Side-chain substitutions in a minibinder against a Streptomycetaceae anti-anti-sigma factor

Target sequence: MTALPSPLLTVTAEEGPGWVRLRLTGDLDYDTSSELVARAMEQLAARPGLDELYLDCAGLEMCDSMGVSALLQVHRDTAARRVRLHVEEAPPFLDRIMRITGIDHLFARQEQKDRRPARGAGEEGPSDPHPSPTS

Starting binder, 74 residues: GWRAIFAAADRAFKNEEVTSEQAEEIILDLDEMSRELLSEGEVTEEEYFEMLEMLIHLLGLMQELARKEAAAAN

The two are predicted to dock like this:
């Protein structure tokens, strides 16, 4: 139980044409999960023409099962609005948890840089972000 | 069917009848089963999401097992 807040979750938004990126820093747990969900819903409500929502997870330090539940809820909220949800820069612990729980298949994903990135293929400047979801 | 299988895993994790490593293997097996059931049309999309929520719950139990194991090891 987290009787005292450990490091807070910081969610900062960055936007561009048809997309929003939420940068997550800190812990995604029981105390902070509702903030992620609320912030995602704010972006969806404020931008009814949104195409893509990106969660930049490079700064996540911890994610428990409540955090994974929040990710699933964000997926449900974006899917209801036909917004593609992407998870970026997932640390190994998060990638493992998402894979174990099967929610990995719900997100558009960009592979790590252990393979050659094409020009404009992903992280540094998507010109045409076009995820290819397979069931 | 699948609800009974998930209920059995829940009891095993809560009763600490498995290690956290064994729990992970069980969760992976359950994930594979849930995907097969969905792909074969044996469950609805809503039922599939229920299974995902149950997997997330089991992950939480697995993480508690791991914490207790780490505390016991000092």
């Amino acid at each position: 139980m987290t009787a005292l807040p450990s490091p807070l979750l910081t969610v900062t938004a960055e936007e561009g044409p048809g997309w929003v990126r939420l940068r997550l820093t800190g812990d995604l747990d029981y105390d902070t999960s509702s903030e992620l969900v609320a912030r995602a819903m704010e972006q969806l409500a404020a931008r009814p023409g949104l195409d893509e929502l990106y969660l930049d997870c490079a700064g996540l330090e911890m994610c428990d099962s409540m955090g994974v539940s929040a990710l699933l809820q964000v997926h449900r909220d974006t899917a209801a609005r036909r917004v593609r949800l992407h998870v970026e820069e997932a640390p190994p612990f998060l990638d493992r948890i998402m894979r174990i729980t099967g929610i990995d298949h719900l997100f558009a994903r960009q592979e790590q840089k252990d393979r050659r990135p094409a020009r404009g293929a992903g992280e540094e400047g998507p010109s045409d972000p076009h995820p290819s979801p397979t069931s | 069917g699948w609800r009974a299988i998930f209920a059995a895993a829940d009891r095993a994790f809560k009763n600490e009848e498995v290690t956290s490593e064994q729990a992970e293997e069980i969760i992976l097996d359950l994930d594979e089963m849930s995907r097969e059931l969905l792909s074969e049309g044996e469950v609805t999309e809503e039922e599939y999401f229920e299974m995902l929520e149950m997997l997330i719950h089991l992950l939480g139990l697995m993480q508690e097992l791991a914490r207790k194991e780490a505390a016991a090891a000092n």

The site on the target is mostly helical, comprising a stretch from Ser65 to Arg76 and another from Arg96 to Leu106, with Gly102 in a loop. All structures and binding changes described here are computed predictions, not experimental observations. Each candidate is made from, and compared with, the best design so far, called the reference. This is initially the starting binder, which the model cannot place on the target with confidence.

Candidate 1. Were the binder to take on threonine in place of Glu53, in helix 3, the predicted result would be a loss of binding. The substitution shortens the side chain and removes its charge, but neither design has a reliable pose, so contacts cannot explain the loss.

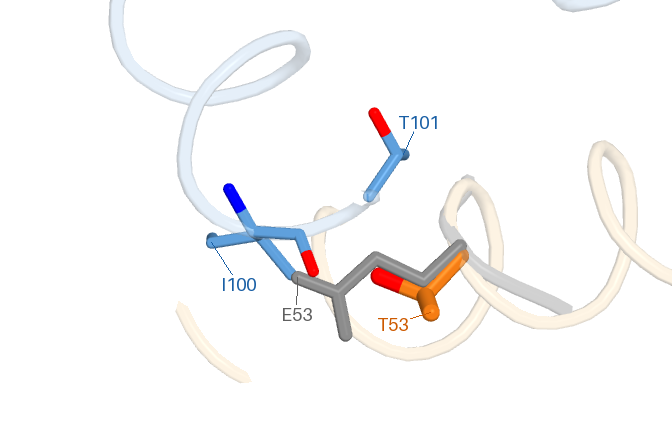
Threonine (orange) in place of Glu53 (gray), with target Ile100 and Thr101 (blue) and the old binder laid onto the new pose. Dashes in these pictures mark polar contacts in a single prediction; the text follows the consensus of the predictions, so the two can differ.

Candidate 2. Alanine in place of Glu24, in helix 2, lowers the computed affinity. Only a methyl group remains of the acidic side chain. The binder's placement is uncertain before and after, and the reference stands.

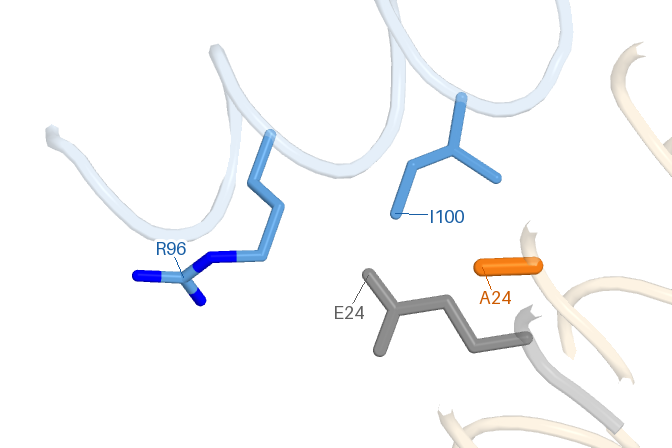
Alanine in place of Glu24, with target Arg96 and Ile100.

Candidate 3. It would seem that leucine in place of Glu53 leaves predicted affinity lower. A hydrophobic residue that favors helices thus also fails to improve on glutamate, although no dependable pose is available to show why.

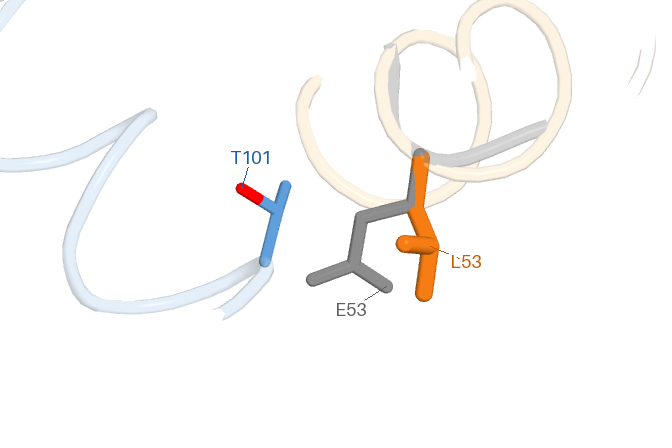
Leucine in place of Glu53, with target Thr101 and the old binder laid onto the new pose.

Candidate 4. Relative to the reference, arginine in place of Gln63, in helix 3, makes the modelled interaction weaker. It adds length and positive charge, but the complex remains too uncertain to link either to the result.

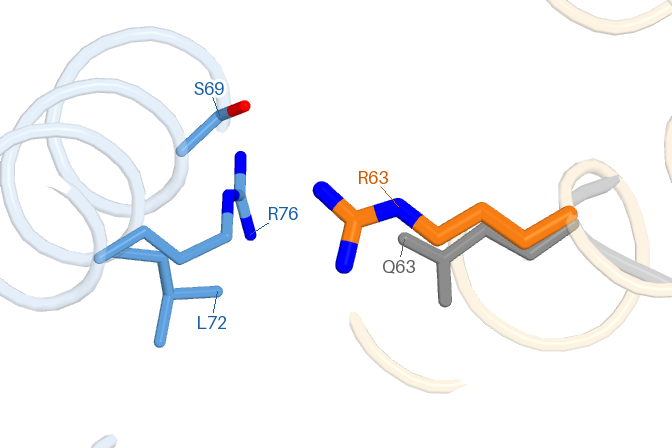
Arginine in place of Gln63, with target Ser69, Leu72 and Arg76 and the old binder laid onto the new pose.

Candidate 5. With glutamine in place of Phe49 and lysine in place of Leu52, the expected result is a loss of binding. Both turn hydrophobic positions on helix 3 polar. No settled pose emerges, their effects cannot be separated, and the starting binder remains the reference.

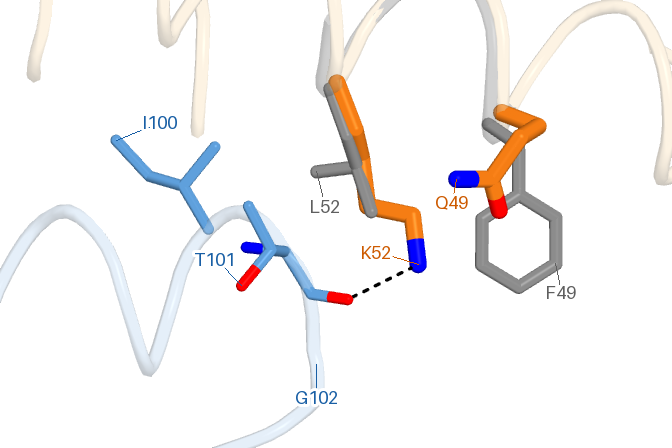
Glutamine in place of Phe49 and lysine in place of Leu52, with target Ile100, Thr101 and Gly102 and the old binder laid onto the new pose.

Candidate 6. Isoleucine in place of Leu55, together with phenylalanine in place of Leu59, greatly raises the computed affinity. The binder now adopts a well-defined pose, in which Ile55 rests against target Thr101 and Phe59 lies on target Ser65, Ile97, Ile100 and Thr101. These side chains, a turn apart on helix 3, plausibly fit this largely nonpolar patch better than the leucines do, though neither can be credited alone. Both are carried forward in the new reference.

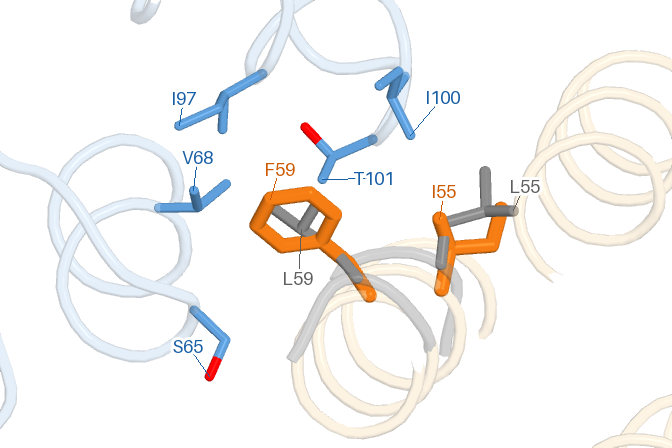
Isoleucine in place of Leu55 and phenylalanine in place of Leu59, with target Ser65, Val68, Ile97, Ile100 and Thr101.

Candidate 7. Alanine in place of Arg35, in helix 2, appears to leave predicted affinity much lower. The arginine lies against target His105, whereas alanine makes no persistent contact with the target. A long side chain is probably needed to span this gap, and Arg35 stays.

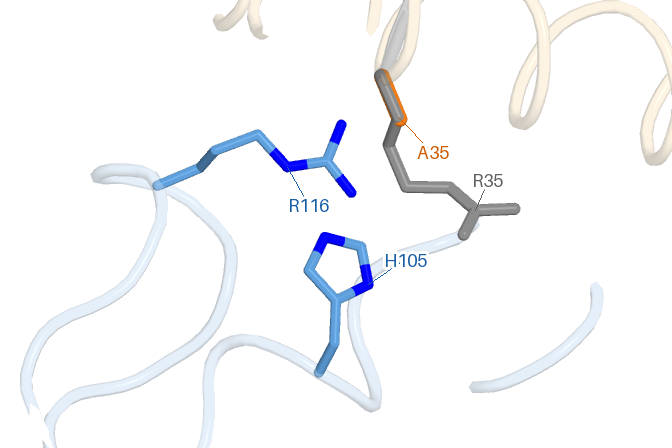
Alanine in place of Arg35, with target His105 and Arg116.

Candidate 8. Compared with the reference, isoleucine in place of Glu24 and leucine in place of Phe59 make the modelled interaction far weaker. Glu24 forms a salt bridge with target Arg96 and touches target Ile100, and Phe59 covers the patch around target Ile97. The candidate has no reliable pose. Losing the charge pair, the aromatic ring or both could be responsible.

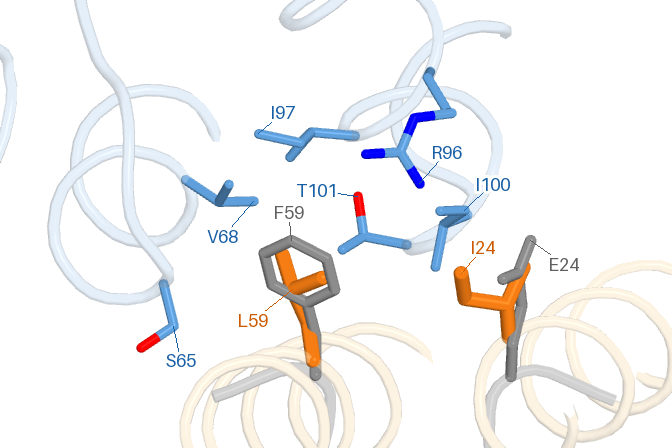
Isoleucine in place of Glu24 and leucine in place of Phe59, with target Ser65, Val68, Arg96, Ile97, Ile100 and Thr101.

Candidate 9. Were the binder to carry isoleucine in place of Glu24 and tryptophan in place of Tyr48, a large loss of binding would be predicted. Tyr48, in helix 3, hydrogen-bonds to target His105, and tryptophan is bulkier and lacks its hydroxyl. The pose becomes uncertain, but since the salt bridge to target Arg96 is also removed, tryptophan cannot be singled out.

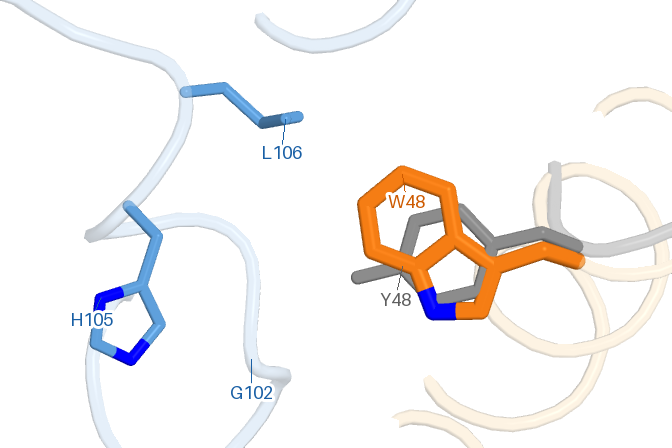
Tryptophan in place of Tyr48, with target Gly102, His105 and Leu106.

Candidate 10. Glutamate in place of Leu52, combined with lysine in place of Phe59, sharply lowers the computed affinity. In the reference, Leu52 meets target Leu72 and Phe59 meets target Ile97 and Ile100, among others. The model can no longer place the binder confidently, perhaps because burying charges against these nonpolar side chains is costly.

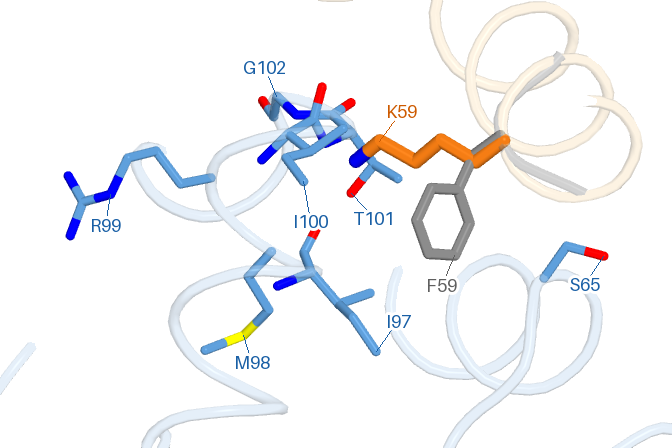
Lysine in place of Phe59, with target Ser65 and Ile97 through Gly102 and the variant laid onto the earlier design's pose.

Candidate 11. It would seem that serine in place of Glu53 leaves expected affinity far lower. The glutamate hydrogen-bonds to target Ser69 while lying against target Leu72. Serine is probably too short to do both, and the candidate loses its defined pose.

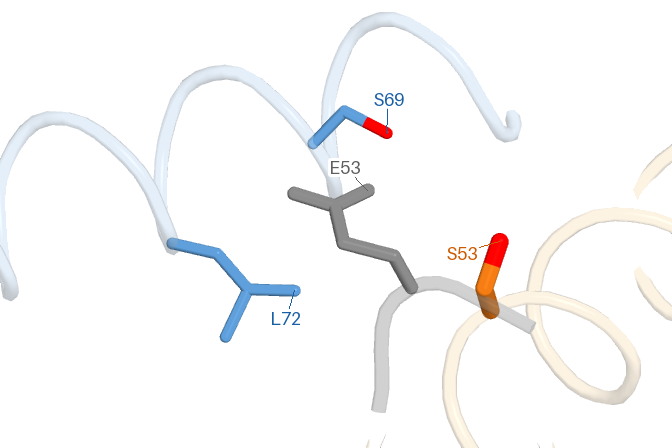
Serine in place of Glu53, with target Ser69 and Leu72.

Candidate 12. Relative to the reference, glutamine in place of Glu24 and methionine in place of Leu52 make the predicted interaction much weaker. Gln24 still touches target Ile100, but the salt bridge to target Arg96 becomes a hydrogen bond. Met52 keeps contact with target Leu72 and extends to target Ile103 and Leu106. Elsewhere, binder Leu28 gains target Ile100 and binder Ile56 loses target Thr101. The missing charge or the shifted packing may outweigh the added contacts.

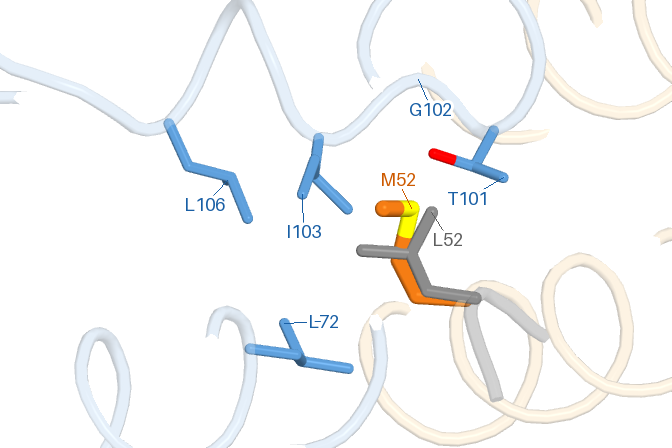
Methionine in place of Leu52, with target Leu72, Thr101, Gly102, Ile103 and Leu106.

Candidate 13. With methionine in place of Phe49 and histidine in place of Leu52, the modelled result is a large loss of binding. Met49 retains the phenylalanine's contacts with target Leu72 and Arg76 but not with target His75, and His52 leaves target Leu72 for Gly102. Binder Glu53 trades target Ser69 and Leu72 for a salt bridge with target Arg76, while binder Ile56 loses target Thr101 and binder Leu28 gains target Ile100. The pair appears to unseat helix 3 from around target Leu72.

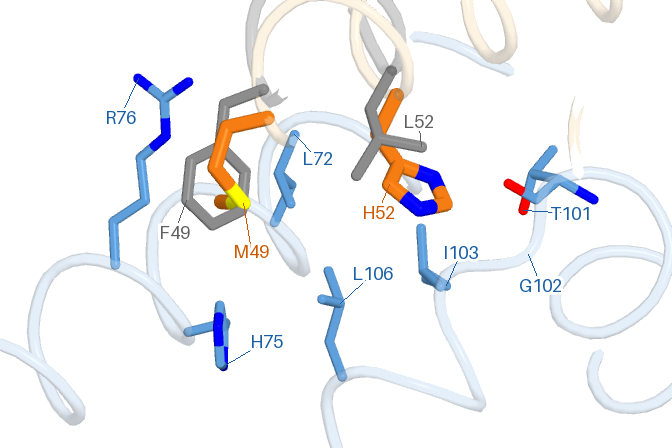
Methionine in place of Phe49 and histidine in place of Leu52, with target Leu72, His75, Arg76, Thr101, Gly102, Ile103 and Leu106.

Candidate 14. Asparagine in place of Glu53 greatly lowers the computed affinity. The hydrogen bond to target Ser69 disappears, Asn53 only grazes target Leu72 and Arg76, and binder Phe59 loses target Ile100. Threonine, leucine, serine and asparagine all fall short here, suggesting that glutamate's combination of reach and charge matters. Candidate 6 remains the reference.

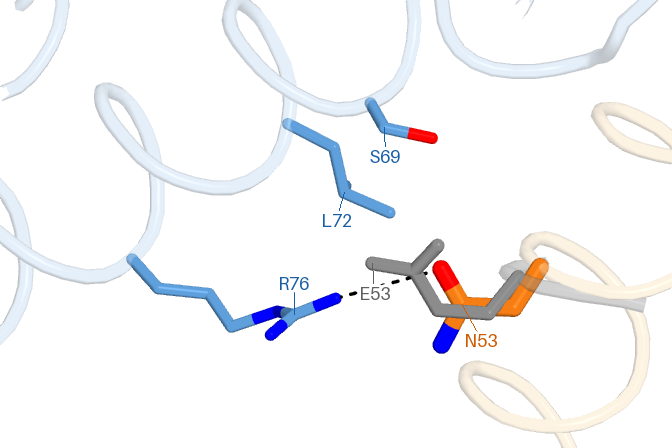
Asparagine in place of Glu53, with target Ser69, Leu72 and Arg76.

Candidate 15. Arginine in place of Asp31, in helix 2, appears to leave predicted affinity much higher. The aspartate only brushes target Gly102, whereas arginine hydrogen-bonds to the backbone of target Arg99 and lies along target Thr101 and Gly102. Its length and hydrogen-bond donors probably suit the end of this target helix, where backbone carbonyls tend to be exposed. Binder Leu28 also gains target Ile100, while binder Phe59 gives up target Ser65. This candidate becomes the reference.

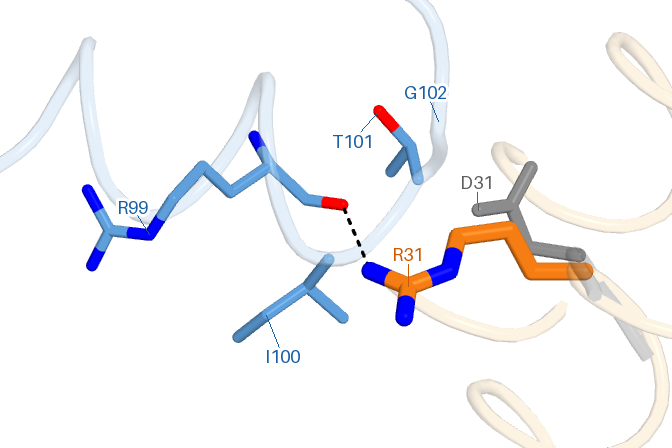
Arginine in place of Asp31, with target Arg99, Ile100, Thr101 and Gly102.

Candidate 16. Relative to the reference, arginine in place of Ala8, in helix 1, makes the modelled interaction neither appreciably stronger nor weaker. Neither residue makes lasting contact with the target, which fits a position outside the interface. The substitution is not kept.

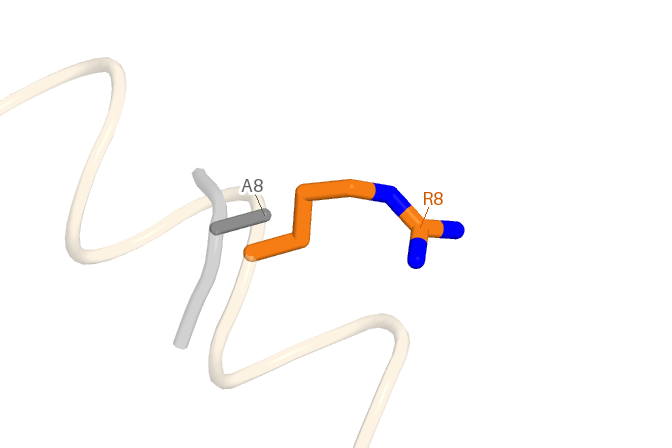
Arginine in place of Ala8, with no target residue near enough to be drawn.

The best design overall is candidate 15, which carries Arg31, Ile55 and Phe59. It has a confidently modelled interface and is predicted to bind far better than the starting binder.

Final sequence: GWRAIFAAADRAFKNEEVTSEQAEEIILDLREMSRELLSEGEVTEEEYFEMLEMIIHLFGLMQELARKEAAAAN

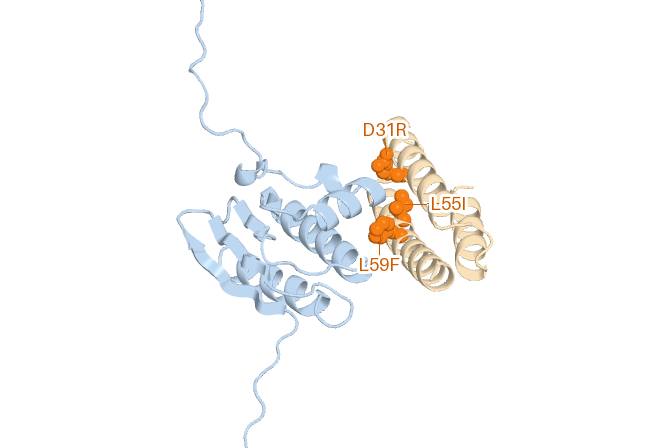
The final complex, with the target pale blue, the binder pale orange and the side chains that differ from the start as orange spheres.

Against this target, the predictions favor a hydrophobic face on binder helix 3. Phe49 and Leu52 sit against target Leu72, Ile56 spans target Ser65, Val68, Ser69, Leu72 and Thr101, and Ile55 with aromatic Phe59 covers the patch of target Ile97, Ile100 and Thr101. From helix 2, binder Ile27 and Leu28 add packing on target Ile100.

Around this core, the predictions favor long polar side chains. Single substitutions support glutamate at binder position 53 for target Ser69, arginine at 31 for the backbone of target Arg99, and arginine at 35, which pairs with target Asp104 in the final model. Glutamate at 24, facing target Arg96, outperforms every candidate that replaces it. Binder Tyr48 hydrogen-bonds to target His105 and binder Glu46 pairs with target Arg76, although neither is tested alone. The changes to avoid are shortening the side chains at 35 or 53, removing the charge at 24 and, on the evidence of paired substitutions only, putting polar or charged residues at 49, 52 or 59.